A nanobody against a DUF192 domain-containing protein from Halobacteriovorax

A methionine on one of the target's strands, with a flexible, water-avoiding side chain, touches three residues of the starting nanobody. Nearby, the target offers a phenylalanine, a valine and several charged loop residues. All structures and outcomes here come from a prediction model, and real binding may differ.

Target sequence: MIKFITHKTPMLIKNVILISLFLACGASSATEAGIFKGRKYVVLSTSEGKEIQTVLAISEKNKNQGLSGIKKKSFKKNHAMLFHYKKDGMRKFWMPNTYFDLDIFFLDAKLEVKYVERNVPHHPGFSEPPAIYRTKVYFSRHVLEMRSDSDLARKIKPGHKLNLKKGFFP

Starting nanobody: QVQLVESGGGLVQAGGSLRLSCAASGSVSSILATGWYRQAPGKERELVAAIVFSNGKTYYADSVKGRFTISRDNAKNTVYLQMNSLKPEDTAVYYCAAITSLDTYDYWGQGTQVTVSS

Predicted structure:
């Protein structure tokens, strides 16, 4: 049935091709796609002025979701997720259903890095075994996650203070 | 699974002292850290002191540094909070909580009331 095939093909392919060409030509920013879509975010910076596009995980739902199910292409080397807490606490993190390794930073209330675990291994899906890695226990306010293969992340060390560059930090 | 039981709360005058105890039972060898939290009426629960079992590293909130001391008796599976120079602002329900190697959630005691009168 060539009429059925041409009906499906012209309408769907034309719309998809035109939309894809505009999106490709417009070069979507990290803040418009992936983990940033519809989410609160801030821009943090290092003392050298390097900017970090930082999505906030404030609700328990967003903290529990974390980077679960997020593909590497949607989480760039200058991106971070900040797990926001109102109070200091005991922090132990794990990464079920993840697809790239993370550096995990433990921050005080003033965004000073107190501890870091580097090259924390990802774990596709939720099944154990193999065991999902769990961090050690750290005392901190916030937790920041960045890709382990980020040169920017590798330069962030304990004692460094991140600065709020743009946005509202709750 | 782990069970935590707090004790040692009570009424004390400002400047006084109390010692809280957190006795652990069950899978106690799985405990990685124990912390003391407090919650005053109308306020959010806050961590005031904690200890990591593997290396003895401690945490104190700024509001209690120099006044509170966390310690551990491994033989009794008990963590203590020595509270000195108590202030009315220390009035709260005090909870102990434990993080274990076995799972991703915290274990909590029932809480013990501390009341500091001026």
């Amino acid at each position: 049935m060539i009429k059925f095939i041409t009906h499906k093909t012209p309408m769907l392919i034309k719309n998809v091709i035109l939309i894809s060409l505009f999106l490709a030509c417009g070069a979507s920013s990290a803040t418009e796609a992936g983990i940033f879509k519809g989410r609160k975010y801030v821009v943090l910076s290092t003392s050298e002025g390097k900017e970090i596009q930082t999505v906030l995980a404030i609700s328990e739902k967003n903290k529990n979701q974390g980077l679960s199910g997020i593909k590497k292409k949607s989480f760039k080397k200058n991106h971070a997720m900040l797990f926001h807490y109102k109070k200091d606490g005991m922090r132990k993190f794990w990464m079920p259903n993840t697809y790239f390794d993370l550096d995990i930073f433990f921050l005080d209330a003033k965004l000073e890095v107190k501890y870091v675990e580097r090259n924390v291994p990802h774990h596709p899906g939720f099944s154990e075994p193999p065991a999902i890695y769990r961090t050690k226990v750290y005392f901190s306010r916030h937790v920041l996650e960045m890709r382990s293969d980020s040169d920017l992340a590798r330069k962030i060390k304990p004692g460094h203070k991140l600065n709020l560059k743009k946005g509202f930090f709750p | 699974q782990v069970q935590l039981v707090e004790s040692g709360g009570g009424l004390v005058q400002a400047g006084g002292s109390l010692r809280l105890s957190c006795a652990a039972s069950g899978s106690v060898s799985s405990i990685l850290a124990t912390g003391w939290y407090r919650q005053a009426p109308g306020k959010e629960r806050e961590l005031v002191a904690a200890i990591v079992f593997s290396n003895g590293k401690t945490y104190y909130a700024d509001s209690v540094k120099g006044r509170f001391t966390i310690s551990r008796d491994n033989a009794k599976n008990t963590v203590y909070l020595q509270m000195n120079s108590l202030k009315p602002e220390d009035t709260a329900v005090y909870y102990c909580a434990a993080i274990t190697s076995l799972d991703t959630y915290d274990y909590w005691g029932q809480g013990t009331q501390v009341t500091v009168s001026s």

Numbering is sequential along each chain, without an antibody scheme. The binder's CDR loops meet target Lys92, Trp94, Val137 and Phe139, while its framework lies along the target from Lys86 to Met90. Each mutant is compared with the baseline, the best design so far.

Mutant 1. Tyr59Asp changes a CDR2 tyrosine that hydrogen bonds to target Asp88 and rests against Phe139. The mutant is predicted to bind much worse. Aspartate keeps only the Phe139 contact, and the binder shifts, losing its Tyr37 hydrogen bond to the target Met90 backbone and its Glu44 salt bridge to target Lys86. A short acid probably makes a poor partner for the acidic Asp88.

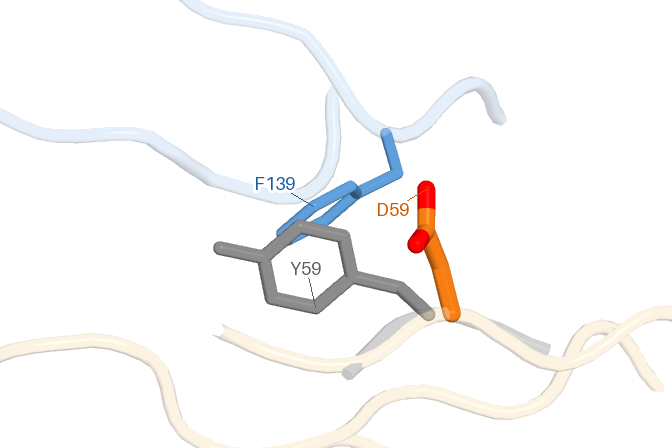
Tyr59Asp beside target Phe139, with the old side chain gray, the new one orange and the target blue. In every panel, a dashed line is a polar contact in that particular model; the text goes by what most predictions agree on, which may be fewer bonds.

Mutant 2. Leu32Tyr enlarges a CDR1 residue that touches target Val137. The result is a large predicted loss. Tyrosine still reaches Val137, but binder Tyr37 loses its hydrogen bond to target Met90. The contacts do not fully explain so steep a drop.

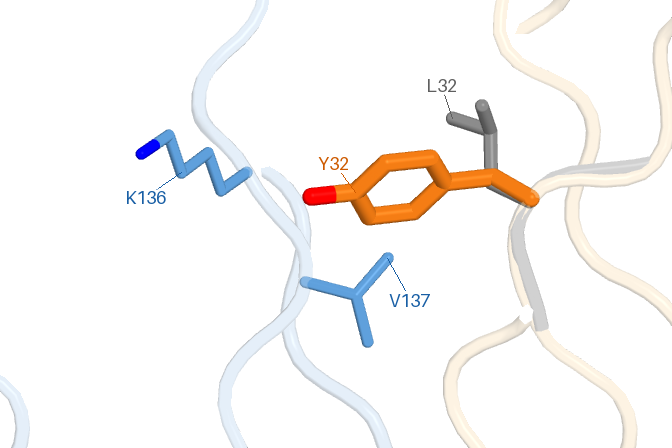
Leu32Tyr with target Lys136 and Val137.

Mutant 3. Thr104Ser removes a methyl group from a CDR3 residue lying against target Trp94. Predicted binding is about the same. Serine leaves the tryptophan and only grazes target Lys92, while a shift brings binder Lys57 against target Tyr115, perhaps compensating.

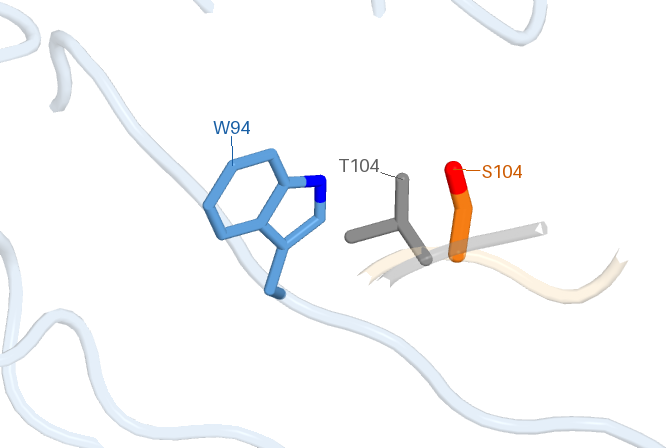
Thr104Ser with target Trp94.

Mutant 4. Thr34Asp and Gly35Gln change CDR1 residues that graze target Met90, and Ile99Phe changes a CDR3 residue touching target Met90, Lys92 and Val137. This combination is predicted to bind far worse. The model cannot place the binder reliably. Extra bulk and charge around the methionine are plausible causes, but no single change can be blamed.

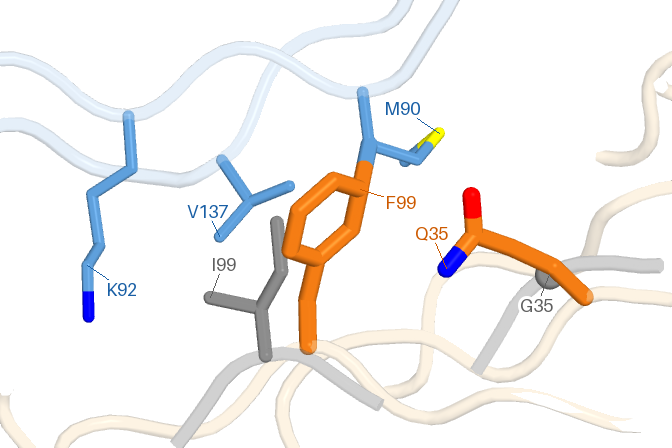
Ile99Phe and Gly35Gln with target Met90, Lys92 and Val137.

Mutant 5. Val52Ile lengthens a CDR2 side chain on target Phe139, and Ser101Gly trims a CDR3 residue that brushes target Lys92. The pair gives a predicted gain and becomes the baseline. Isoleucine keeps the Phe139 contact, and glycine forms a backbone hydrogen bond to Lys92. As the binder shifts, its Lys57 bonds to target Tyr115 and its Leu102 backbone to target Arg134, although the Tyr37 bond is lost. Glycine's flexibility may help the loop settle, but the two changes are not separated.

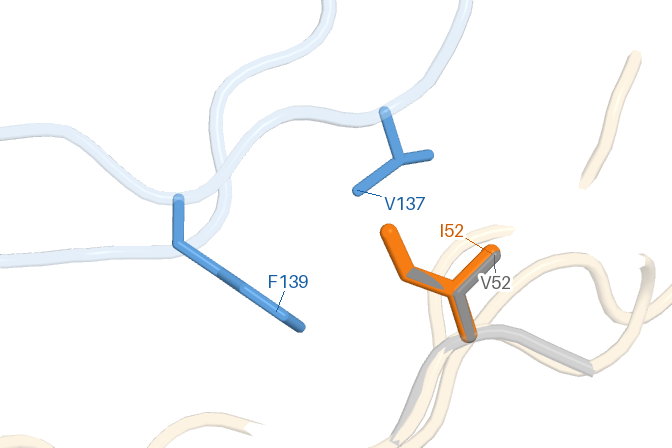
Val52Ile with target Val137 and Phe139.

Mutant 6. Leu32Phe replaces the leucine on target Val137, and Tyr105Phe removes the hydroxyl from a CDR3 residue touching target Leu12. Predicted binding is much worse. No dependable arrangement of the complex emerges, leaving the cause unclear.

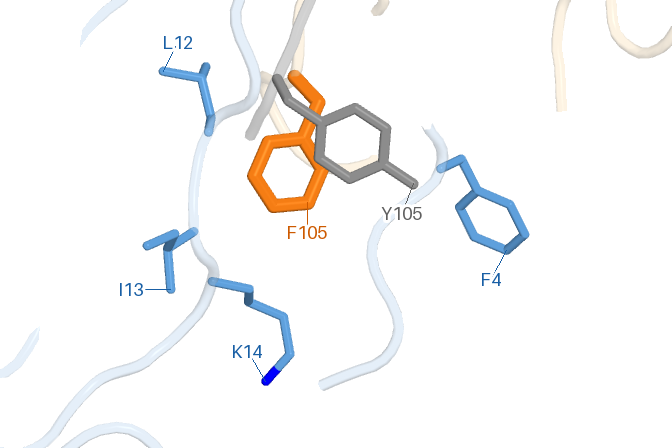
Tyr105Phe with target Phe4, Leu12, Ile13 and Lys14.

Mutant 7. Tyr59Leu replaces the partner of target Asp88 and Phe139, Ile99Tyr the residue on target Met90, Lys92 and Val137, and Thr100Glu a CDR3 residue whose backbone bonds to Lys92. A large predicted loss follows, with no trustworthy placement of the binder. As in mutant 4, a ring at position 99 may crowd the interface, though the accompanying changes could be responsible.

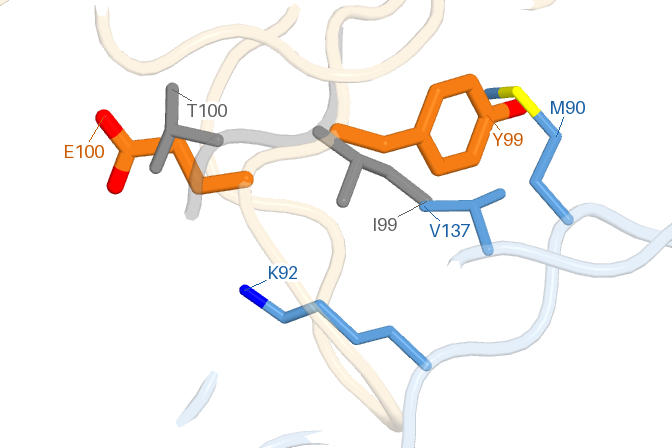
Ile99Tyr and Thr100Glu with target Met90, Lys92 and Val137.

Mutant 8. Thr34Met, Thr100Val and Thr104Val replace threonines that, respectively, graze target Met90, bond through the backbone to Lys92 and touch Trp94. The mutant is predicted to bind better, and all three changes are carried forward. Each position keeps its contact. The framework settles differently, with binder Tyr37 regaining its Met90 bond and touching target Gly89, and binder Leu47 reaching Met90. Trading hydroxyls for nonpolar groups may improve the overall fit.

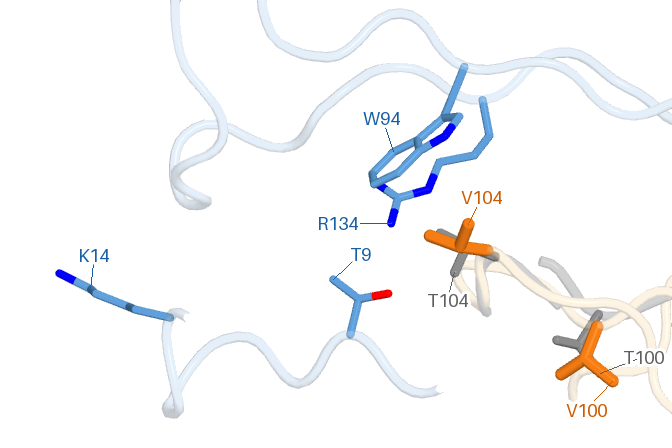
Thr104Val and Thr100Val with target Thr9, Lys14, Trp94 and Arg134.

Mutant 9. Met34Val and Lys57Ile change residues that now lightly touch target Met90 and Phe139, respectively, while Val104Thr restores threonine beside Trp94. Predicted binding holds level, so the baseline stays. CDR2 Ile57 sits more firmly on Phe139, possibly offsetting the loss of binder Tyr37's contact with target Gly89 and its bond to Met90.

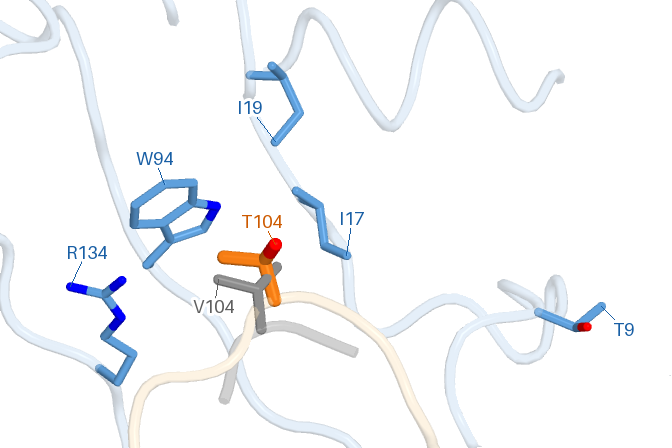
Val104Thr with target Thr9, Trp94 and Arg134.

Mutant 10. Leu32Tyr changes the contact with target Val137, Asp103Asn a CDR3 residue whose backbone bonds to Lys92, and Val104Pro the contact with Trp94. Together they are predicted to bind much worse. Tyr32 moves to target Lys92, Asn103 has no steady partner, and Pro104 scarcely reaches Trp94. Proline may distort the loop, but Leu32Tyr was already costly alone.

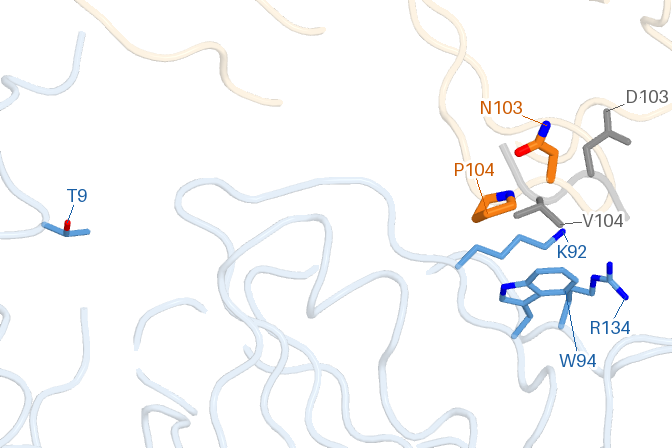
Val104Pro and Asp103Asn with target Thr9, Lys92, Trp94 and Arg134.

Mutant 11. Lys57Leu, Gly101Glu and Tyr105Asn change residues that, respectively, brush target Phe139, bond through the backbone to Lys92 and rest on His7. Predicted binding is essentially unchanged. Leucine lies against Phe139, and asparagine grazes target Thr9 and Pro10. Glutamate keeps the backbone bond, so that bond does not require glycine.

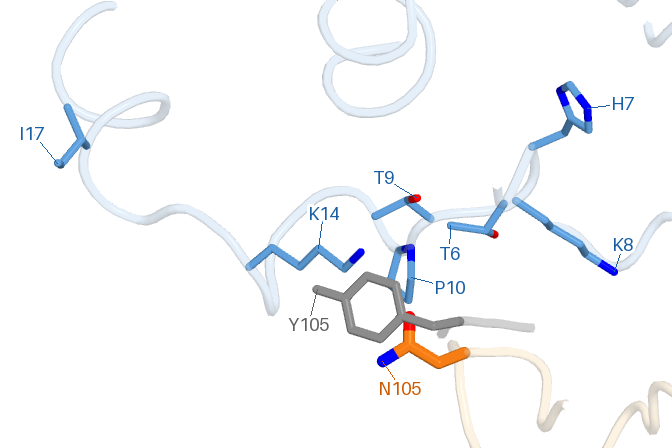
Tyr105Asn with target His7, Thr9 and Pro10.

Mutant 12. Asp106Pro changes a CDR3 residue in faint contact with target Ile5 and Thr6. It brings a predicted gain and joins the baseline. Proline has no steady target contact, but neighboring binder Tyr105 gains a hydrogen bond to target Asn64, while binder Val100 loses its bond to Lys92. The effect is probably indirect, with proline's ring restricting the loop's shape.

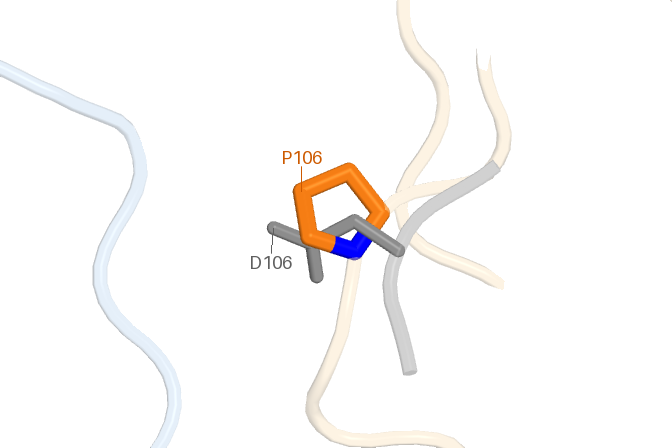
Asp106Pro, with no target residue near enough to draw.

Mutant 13. Leu32Phe alters the contact with target Val137, while Lys57Arg and Tyr105Arg replace residues now hydrogen bonded to target Tyr115 and Asn64. Predicted binding stays about level. Phe32 moves to target Lys92, both side-chain bonds disappear, and binder Gly101 and Asp103 lose their backbone bonds to Lys92. Binder Val104 newly touches target Arg134, but the contacts hardly explain the tolerance. A ring at position 32 is evidently not always costly.

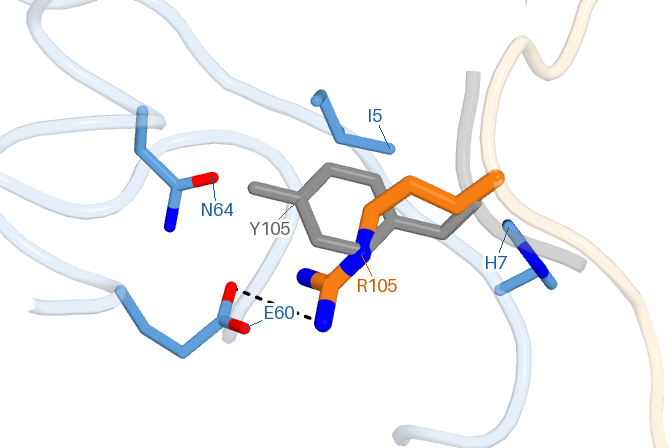
Tyr105Arg with target Ile5, His7, Glu60 and Asn64.

Mutant 14. Lys57Met removes the amino group that bonds to target Tyr115. There is no clear predicted gain or loss. Methionine only skims target Tyr115 and Phe139, suggesting that the bond contributes little.

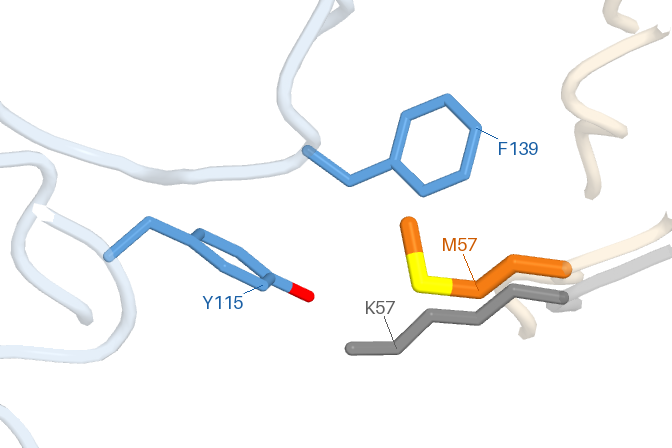
Lys57Met with target Tyr115 and Phe139.

Mutant 15. Ile52Ser shrinks a residue touching target Val137 and Phe139, and Val104Tyr enlarges one touching target Lys92 and Trp94. The mutant is predicted to bind worse. Serine keeps only Phe139 and tyrosine only Trp94, and the shifted binder loses its Tyr37 bond to target Met90. Less nonpolar cover at 52 or more bulk at 104 could be the cause.

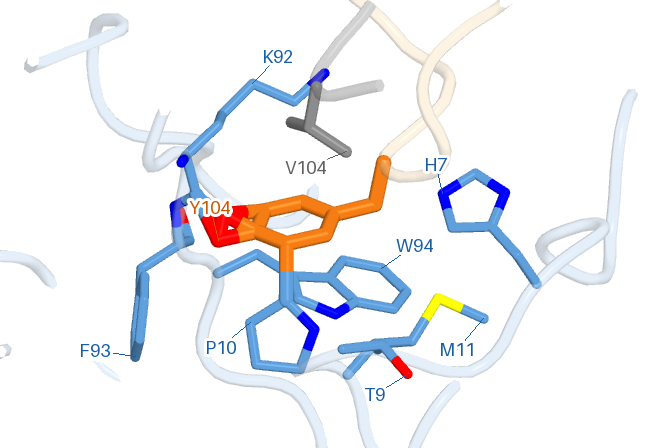
Val104Tyr with target Lys92, Phe93 and Trp94.

Mutant 16. Tyr59Leu, now alone, replaces the tyrosine that bonds to target Asp88 and touches Phe139. The outcome is a predicted loss. Leucine contacts target Asp88, Gly89 and Phe139 but cannot hydrogen bond through its side chain, and the binder shifts, breaking the Tyr37 bond to target Met90. Together with mutant 1, this suggests that tyrosine suits the spot by offering both a ring and a hydroxyl.

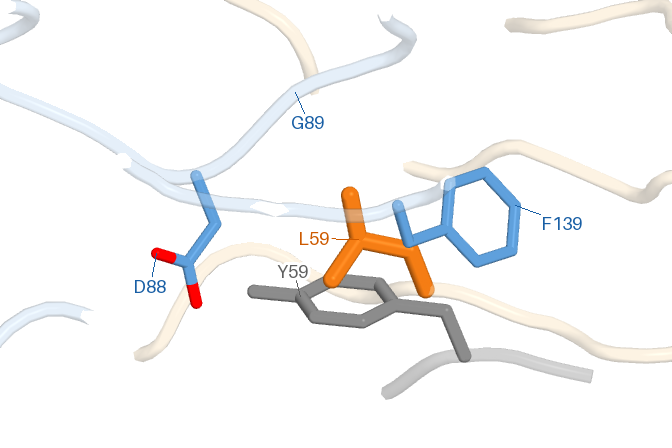
Tyr59Leu with target Asp88, Gly89 and Phe139.

Mutant 17. Met34Thr changes a residue grazing target Met90, while Leu102Arg and Asp103Asn change residues whose backbones bond to target Arg134 and Lys92, respectively. Predicted binding is about the same. Arg102 keeps its backbone bond and adds a salt bridge to target Glu128, but sits near the like-charged Arg134, and Asn103 loses its bond. These effects may cancel.

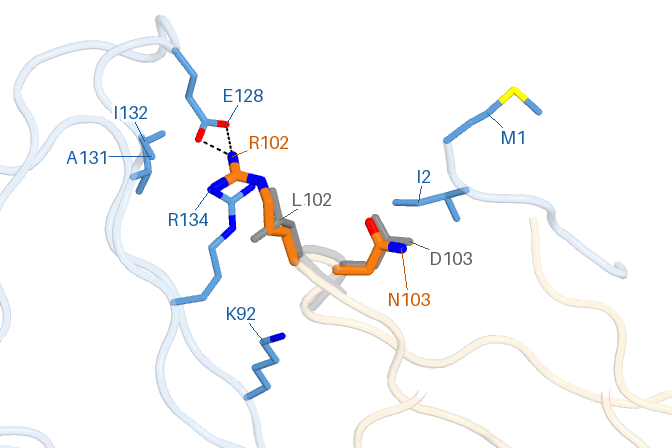
Leu102Arg and Asp103Asn with target Lys92, Glu128 and Arg134.

The best design is mutant 12, which carries Thr34Met, Val52Ile, Thr100Val, Ser101Gly, Thr104Val and Asp106Pro. It is predicted to bind far better than the start, with a confidently modelled interface.

Final sequence: QVQLVESGGGLVQAGGSLRLSCAASGSVSSILAMGWYRQAPGKERELVAAIIFSNGKTYYADSVKGRFTISRDNAKNTVYLQMNSLKPEDTAVYYCAAIVGLDVYPYWGQGTQVTVSS

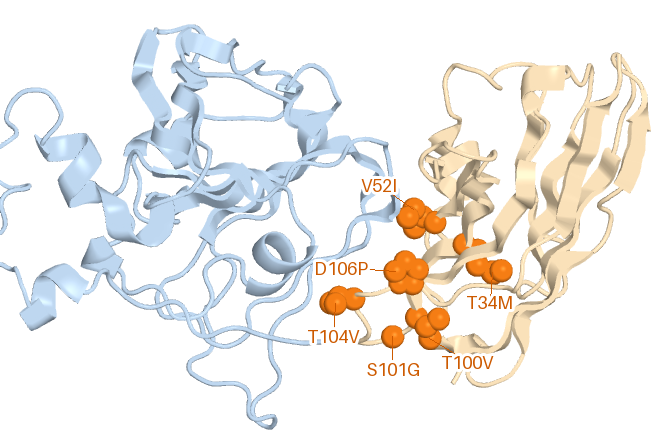
The final complex, with the target pale blue, the binder pale orange and side chains that differ from the start as orange spheres.

The predictions favor covering target Met90, Val137 and Phe139 with small or medium nonpolar side chains, supplied by binder Leu32, Ala33, Leu47, Ala50, Ile52 and Ile99. Beside this patch, the clearest preference is for binder Tyr59, bonded to target Asp88. In the framework, binder Tyr37 bonds to the target Met90 backbone and binder Glu44 pairs with target Lys86. CDR3 grips target Lys92 and Arg134 through backbone bonds at positions 101 to 103, with a compact residue at 104 near target Trp94 and proline favored at 106. Binder positions 57 and 105 accept varied side chains.

The predictions argue against aspartate or leucine at binder position 59 and tyrosine at 32. Rings at 99, serine at 52, and proline or tyrosine at 104 also call for caution, although their predicted losses come only in combination with other changes.